Changes to a minibinder against a PIN domain-containing protein

A phenylalanine at the end of a helix marked the binding site on the target, a PIN domain-containing protein from Pseudomonadota. Together with a second phenylalanine, it formed a hydrophobic patch bordered by charged side chains. The structures and binding effects described here were all predicted by computation, not measured.

Target sequence: MPNLPFPRVVLDTNTVMALWLFEDPALARLRDAIEVRQFTLVTRADALDELRHVLAYRQFGVAAERQAAILTGYAARVTLLPDRDGPALVDAPAQALPALPLCRDRDDQKFLEIARDGEASHLISRDKALLKLNRHRLLRSLFAVLTPENFAQAFASR

Starting binder, 64 residues: QSVLDKIKNPDDFEVFFKAFLARRAELKADGSAESKIKLYEAYALFKKGMAKFIKMKKRQARQQ

Predicted structure:
Amino acid sequence: MPNLPFPRVVLDTNTVMALWLFEDPALARLRDAIEVRQFTLVTRADALDELRHVLAYRQFGVAAERQAAILTGYAARVTLLPDRDGPALVDAPAQALPALPLCRDRDDQKFLEIARDGEASHLISRDKALLKLNRHRLLRSLFAVLTPENFAQAFASR
Amino acid sequence: QSVLDKIKNPDDFEVFFKAFLARRAELKADGSAESKIKLYEAYALFKKGMAKFIKMKKRQARQQ
């Protein structure tokens, strides 16, 4: 990922849902900034797969065409990291990657990995387990973990 | 907060979500400055309910 435009940002699945499925008005400025490409979104195939599954939950009642439109639109905006288990990663020296704290919610560990591997400046989440890791000793030189509201506010003040 | 404690299974969230959609439509139709503030408050409650629902769905998937 050495040639990605800066800054690079990772969104967790719920943040993607809030931005484009539920269209949270508190996030309108952030959504607009993403759509005009003021920063780069980074993700991995497993996080996209999680989004596909979540969009399909029966309790949301989202029509299949809207599910596909959201997923396709998001996929077009993101830069994909290589697969975690691809042959190149198996052959790479294991020493290259900084250590990560363990997230209490193990399903969210992939977002920490994506942010580290993509050299993101921010992981954006509303999940308390991820947010508790902000400023963790292991993350201080890597990336911040902020809510979408706090990230949007910091972005707007620049 | 007590409303969120009543969500004990995924089907309870469906009722919660429909109530949110109805409230959102009402507040958008009003359009007043007060209604916009209330819309932000409705979204604040909704996102807490959604976080709880997503955790329920992930737990179900692991058990299968």

The binder met the target with its second and third helices. Its Phe17, Tyr43, Phe46 and Met50 surrounded the first phenylalanine, target Phe22, while its Phe13, Phe17, Met50 and Phe53 lay against the second, target Phe60. At each step a script made changes to the reference, meaning the best design so far. Changes were carried forward only when the variant became the new reference.

Step 1 made Ala51Lys and Arg62Gly in helix 3. The alanine had grazed target Asn14, and the arginine had formed salt bridges with target Asp105 and Asp107. Predicted affinity stayed about level, and the starting design remained the reference. Lys51 brushed target Lys128, Gly62 had no lasting contact, and binder Lys47 gained a salt bridge to target Asp24. The arginine's bridges may have mattered little, or their loss may have been offset.

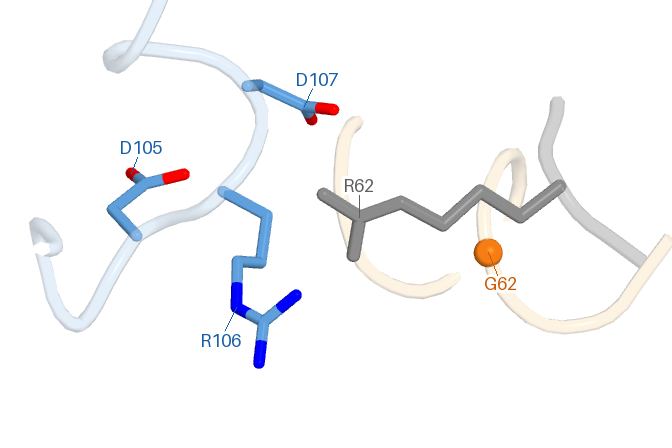
Arg62Gly, with the old side chain in gray, the new residue in orange, and target Asp105, Arg106 and Asp107 in blue. Dashes in these pictures mark polar contacts in a single prediction; the discussion ignores those that don't recur across predictions.

Step 2 was Lys47Tyr in helix 3, where the lysine had paired with target Glu149 while lying against the similarly charged target Arg126. The variant was a far poorer predicted binder. It could not be placed reliably on the target, so this design may have depended on the lysine's salt bridge.

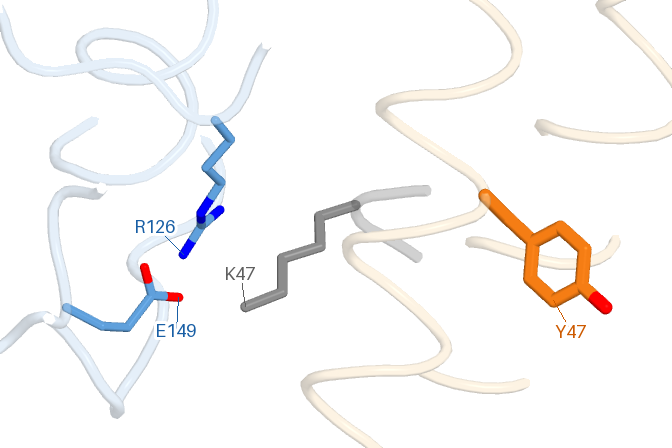
Lys47Tyr laid onto the earlier design's pose, beside target Arg126 and Glu149.

Step 3 combined Leu21Glu in helix 2 with Ala51Ser in helix 3. The leucine had made no consistent contact, and the alanine only a faint one with target Asn14. The pair was expected to help, and this variant became the reference. Glu21 just reached target Phe60, and Ser51 still skimmed Asn14. Elsewhere, binder Phe17 gained contact with target Gln59, and binder Lys47 settled against target Asp24 in a salt bridge. The binder may have seated itself better, though neither change could be credited alone.

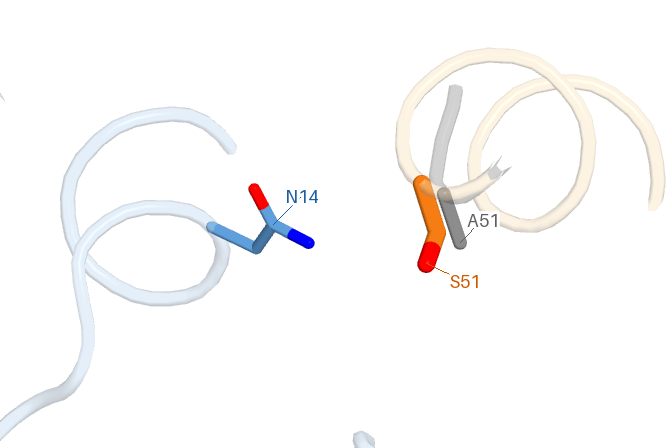
Ala51Ser beside target Asn14.

Step 4 tried Lys47Tyr on the new reference, whose lysine bridged to target Asp24 and Glu149 and rested on target Arg126. Predicted affinity fell steeply, and the lysine stayed. No dependable pose emerged, perhaps because a neutral ring could not replace the charge pairing in this design.

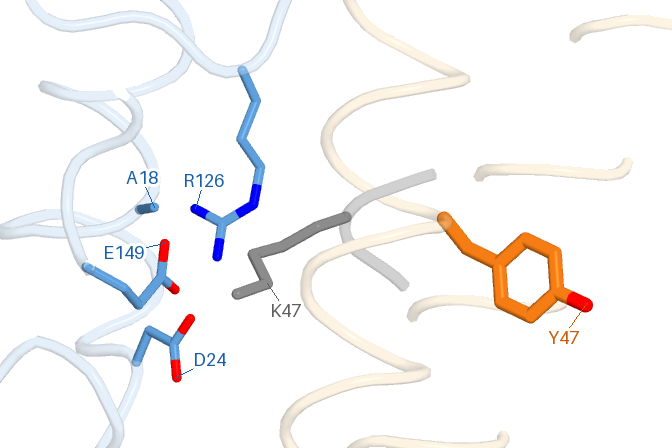
Lys47Tyr overlaid on the earlier design's pose, with target Ala18, Asp24, Arg126 and Glu149.

Step 5 made Tyr43Trp, Met50Arg and Lys57Gln, all in helix 3. The tyrosine had lain along target Phe22 through Pro25 and hydrogen-bonded to the Phe22 backbone. The methionine had touched target Asn14, Met17, Phe22 and Phe60, and the lysine target Tyr57. By the model, the result was much less likely to bind. Its position on the target was uncertain. Putting a charge into the hydrophobic patch at binder position 50 was a plausible cause, but the other changes could also have contributed.

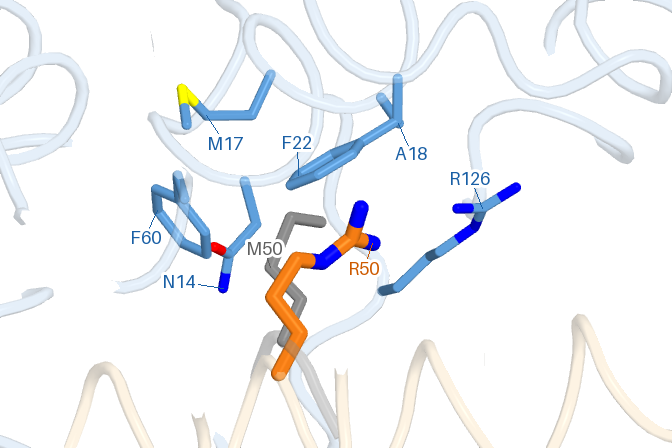
Met50Arg among target Asn14, Met17, Ala18, Phe22, Phe60 and Arg126.

Step 6, Lys58His, replaced a helix 3 lysine that touched target Glu50 and Asp107 and formed a salt bridge with the former. The change was expected to make little difference and was not kept. Histidine touched both residues without the bridge, suggesting that this ion pair contributed little.

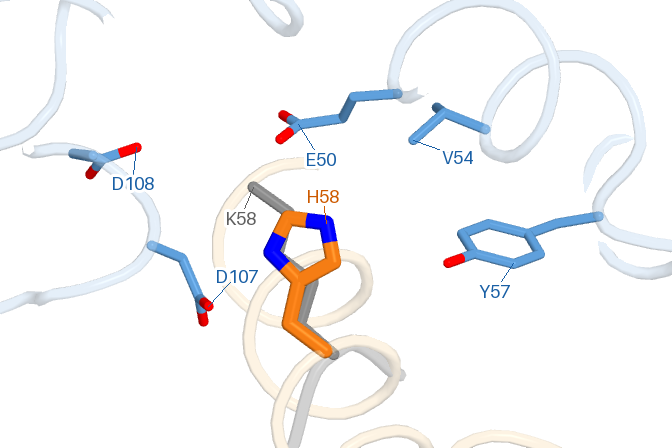
Lys58His with target Glu50, Val54, Tyr57, Asp107 and Asp108.

Step 7 brought Arg24Met in helix 2 together with Phe53Tyr and Ile54Ser in helix 3. The arginine had hydrogen-bonded to the backbone of target Phe22, the phenylalanine had met target Tyr57, Gln59 and Phe60, and the isoleucine had rested on target Val54 and Phe60. The variant was far inferior by the score. It had no trustworthy pose. A lost hydrogen-bond donor or added polarity beside Phe60 might have been responsible, and the step did not separate them.

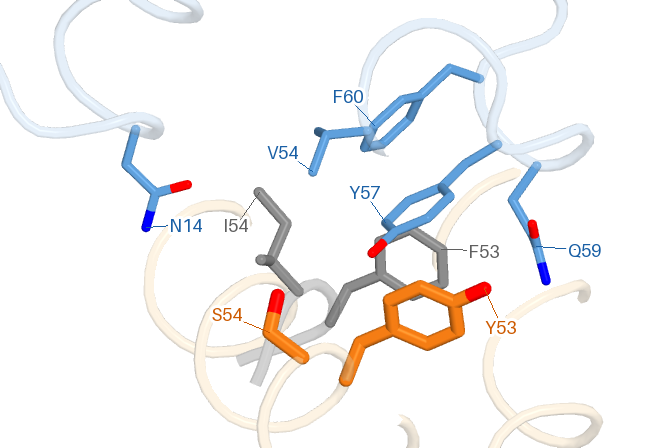
Phe53Tyr and Ile54Ser with target Asn14, Val54, Tyr57, Gln59 and Phe60.

Step 8 was Tyr40Met, at a helix 3 position covering target Pro25 and Ala26. It was expected to hurt badly. Methionine still reached both residues, but binder Lys47 no longer pressed against target Asp24, and binder Met50 lost target Met17. Aromatic rings stack well on proline, so the tyrosine may have steadied the helix in a way the flexible methionine could not.

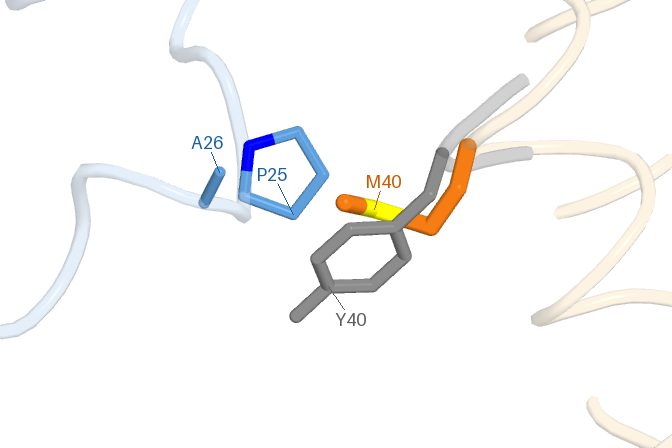
Tyr40Met beside target Pro25 and Ala26.

Step 9 made Phe46Leu in helix 3, where the ring had leaned on target Phe22. Predicted affinity rose, and the change joined Leu21Glu and Ala51Ser in the reference. Leucine kept the same partner, so the contacts did not explain the gain. A smaller hydrophobic side chain may have fitted more easily among the rings around Phe22.

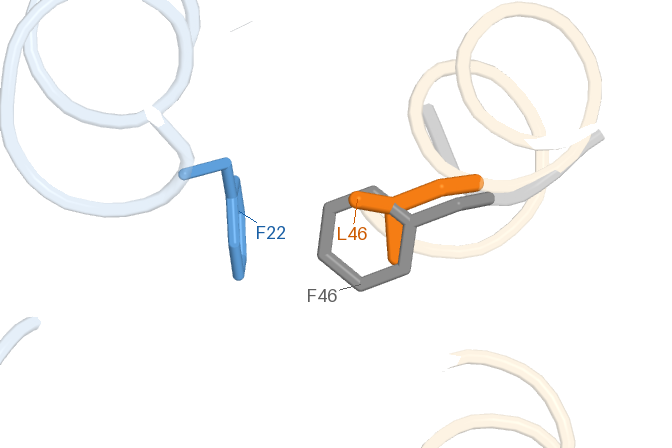
Phe46Leu beside target Phe22.

Step 10 introduced Lys47Phe, with the lysine still bridging to target Asp24 and Glu149 and lying against target Arg126. This gave a much poorer predicted binder. No convincing placement was found, which suggested that this reference also relied on the lysine's charge.

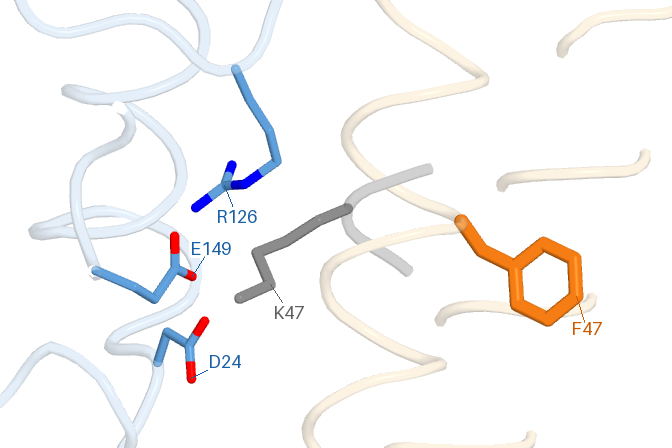
Lys47Phe laid onto the earlier design's pose, with target Asp24, Arg126 and Glu149.

Step 11 paired Phe13Val in helix 2 with Lys57Arg in helix 3. The phenylalanine had contacted target Gln59 and Phe60, and the lysine target Tyr57. Binding became far less likely, by the model. Arg57 kept the Tyr57 contact, but Val13 reached only Gln59, and binder Lys47 lost its bridge to target Asp24. Reduced cover over Phe60 was one possible cause, although neither change was tested alone.

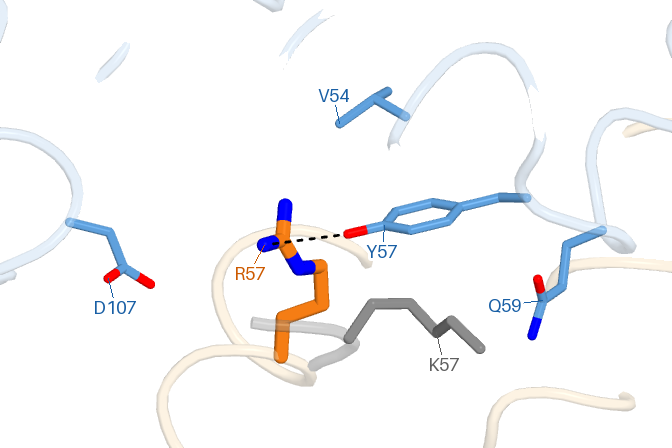
Lys57Arg with target Val54, Tyr57, Gln59 and Asp107.

Step 12 made Ile7Leu, Pro10Asp and Ser32Thr. The isoleucine and serine sat in loops without regular target contact, while the proline, early in helix 2, grazed target Gln59. The variant was superior by the score, and all three changes entered the reference. Leu7 and Thr32 found no stable partners, but Asp10 lay against Gln59 and hydrogen-bonded to it. Binder Tyr43 added a hydrogen bond to the backbone of target Glu23, and binder Lys58 a salt bridge to target Asp105. Meanwhile binder Lys47 lost its bridge to target Asp24, and binder Ile54 drew back from target Val54 and Phe60. The new polar contacts may have outweighed these losses, though each change's share was unknown.

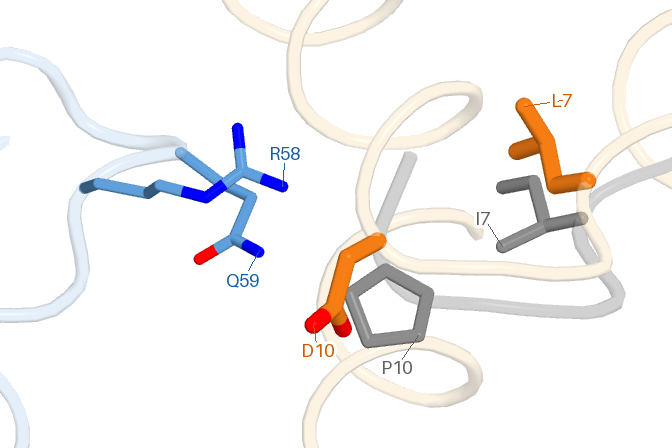
Pro10Asp and Ile7Leu with target Arg58 and Gln59.

Step 13 consisted of Asp10Tyr, Lys47Glu and Ile54Val. The aspartate had hydrogen-bonded to target Gln59, the lysine had paired with target Glu149 beside target Arg126, and the isoleucine had lightly touched target Val54. Together the changes were expected to hurt greatly. Glu47 formed a salt bridge with Arg126 and none with Glu149, Tyr10 only skimmed Gln59, and the new valine brushed target Asn14. Binder Tyr43 also lost its bond to target Glu23. The new charge pair apparently could not make up for what was lost.

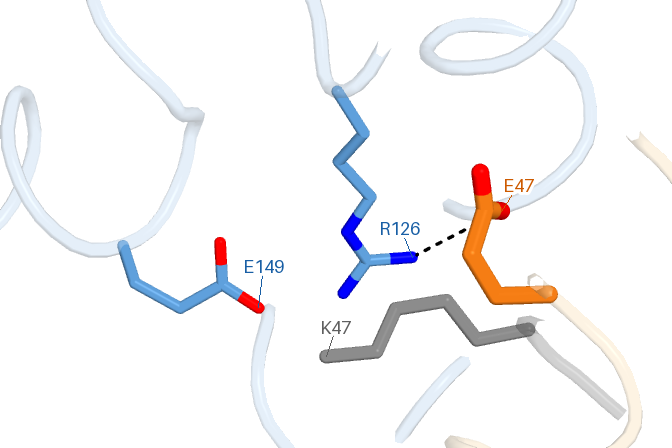
Lys47Glu with target Arg126 and Glu149.

Step 14 made Phe13Asn and Lys28Asn in helix 2, where the old residues had only glancing contact with target Gln59 and Glu23, respectively. There was a large fall in predicted affinity. Asn13 rested on Gln59, and Asn28 had no persistent contact. Binder Tyr43 lost its bond to Glu23 and binder Lys58 its bridge to target Asp105, although binder Ile54 regained its packing and binder Lys55 paired with target Asp127. These mixed shifts gave no clear explanation, but the ring at position 13 may have supported the binder's own fold.

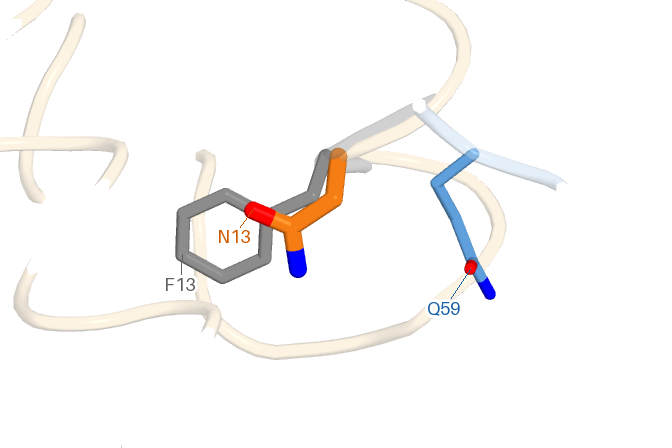
Phe13Asn beside target Gln59.

Step 15 applied Lys47Tyr to the current reference, in which the lysine lay on target Arg126 and bridged to target Glu149. The variant was about equal by the score, so the reference stood. Tyrosine lay against target Asn14 and Arg126. Binder Ile54 returned to target Val54 and Phe60 and binder Lys55 paired with target Asp127, while losses included the bridge from binder Asp11 to target Arg58. The contrast with steps 2 and 4 suggested that the changes adopted since then had made the binder less dependent on Lys47.

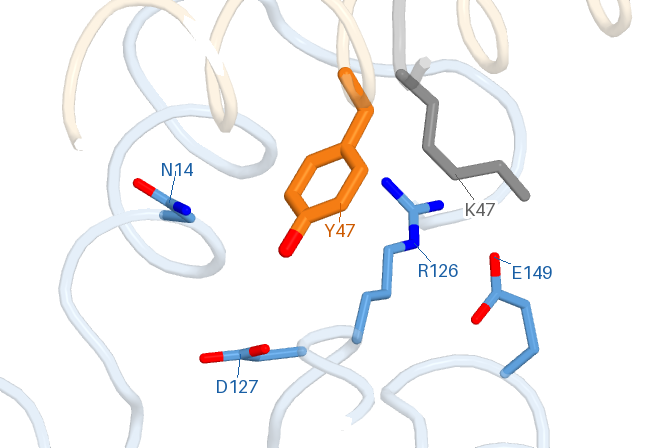
Lys47Tyr with target Asn14, Arg126, Asp127 and Glu149.

Step 16 was Ala19Gln, at a helix 2 position with no sustained target contact. Predicted affinity hardly moved, and the alanine was retained. Glutamine found no partner either, probably because this position faced away from the interface.

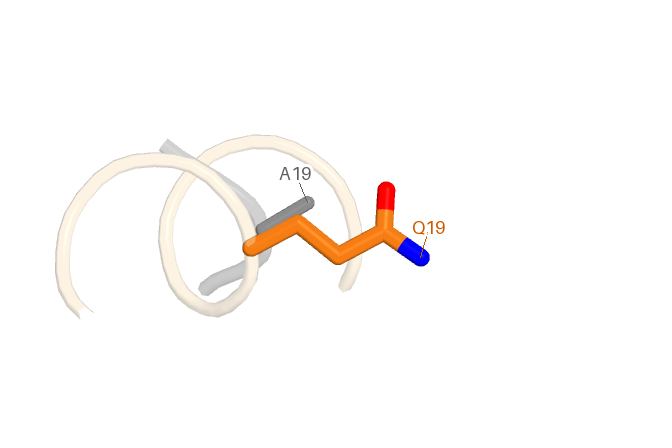
Ala19Gln, with no target residue near enough to be drawn.

Step 17 made Phe17Arg in helix 2, replacing a ring that touched target Phe22, Gln59 and Phe60. The design was far less likely to bind, by the model. Arginine lay along Gln59 and Phe60 and hydrogen-bonded to their backbones, but it did not keep the Phe22 contact, and binder Tyr43 lost its hold on target Glu23. The added hydrogen bonds seemed a poor exchange for a hydrophobic ring spanning both target phenylalanines.

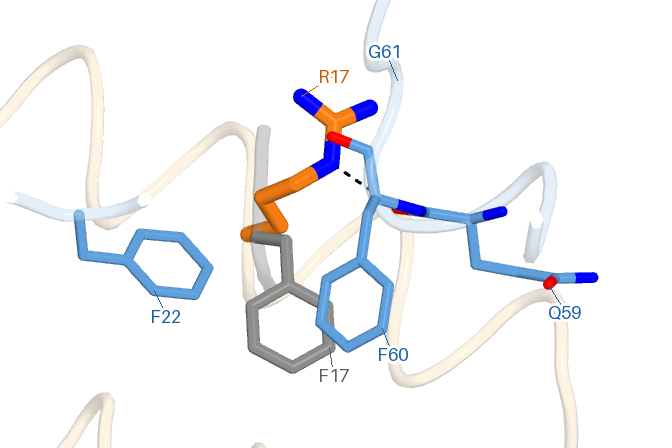
Phe17Arg with target Phe22, Gln59, Phe60 and Gly61.

Step 18 combined Phe13Tyr and Glu14Lys in helix 2. The phenylalanine had grazed target Gln59, while the glutamate had rested on that residue and formed a salt bridge with target Arg58. The variant was a far poorer predicted binder. Its pose could not be settled. Repulsion between the new lysine and Arg58 was a likely reason, though an effect of the tyrosine could not be excluded.

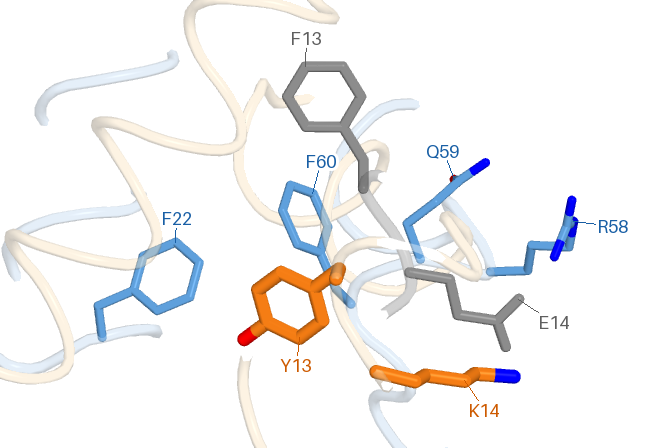
Glu14Lys and Phe13Tyr overlaid on the earlier design's pose, with target Phe22, Arg58, Gln59 and Phe60.

The best design overall was the reference from step 12, a far better predicted binder than the start. It carried Ile7Leu, Pro10Asp, Leu21Glu, Ser32Thr, Phe46Leu and Ala51Ser.

Final sequence: QSVLDKLKNDDDFEVFFKAFEARRAELKADGTAESKIKLYEAYALLKKGMSKFIKMKKRQARQQ

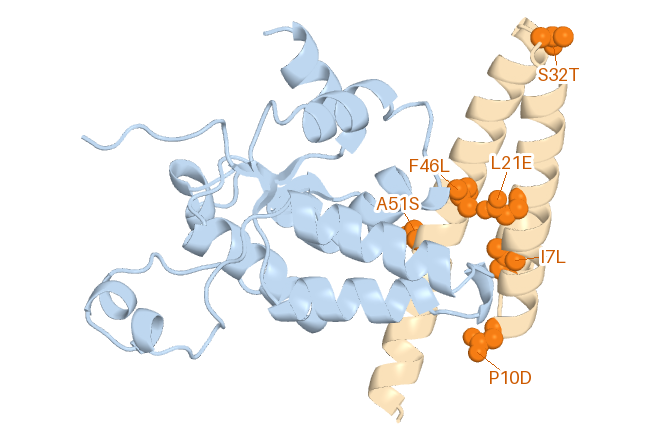
The whole final complex, with the target in pale blue, the binder in pale orange and the side chains that differ from the start as orange spheres.

The predictions favored hydrophobic cover over target Phe22 and Phe60, supplied by binder Phe17, Phe20, Leu46, Met50 and Phe53, with leucine preferred to phenylalanine at position 46. Next to this patch, binder Tyr40 covered target Pro25 and Ala26, while binder Tyr43 and Arg24 hydrogen-bonded to the target backbone around Phe22. At the edges, the favored design largely complemented the target's polar groups. Its Asp10, Asp11 and Glu14 faced target Arg58 and Gln59, and its Lys58 and Arg62 faced target Asp105, Asp107 and Asp108, although those two basic residues had each been replaceable in earlier designs. Lysine, paired with target Glu149, was the safest choice at binder position 47, where tyrosine was tolerated only in the final background.

The predictions argued most directly against arginine at binder position 17 and methionine at 40. With less certainty, because the changes came in groups, they also disfavored replacing binder Phe13, placing a positive charge at 14, and adding charge or polarity at 50, 53 and 54, next to the target's hydrophobic patch.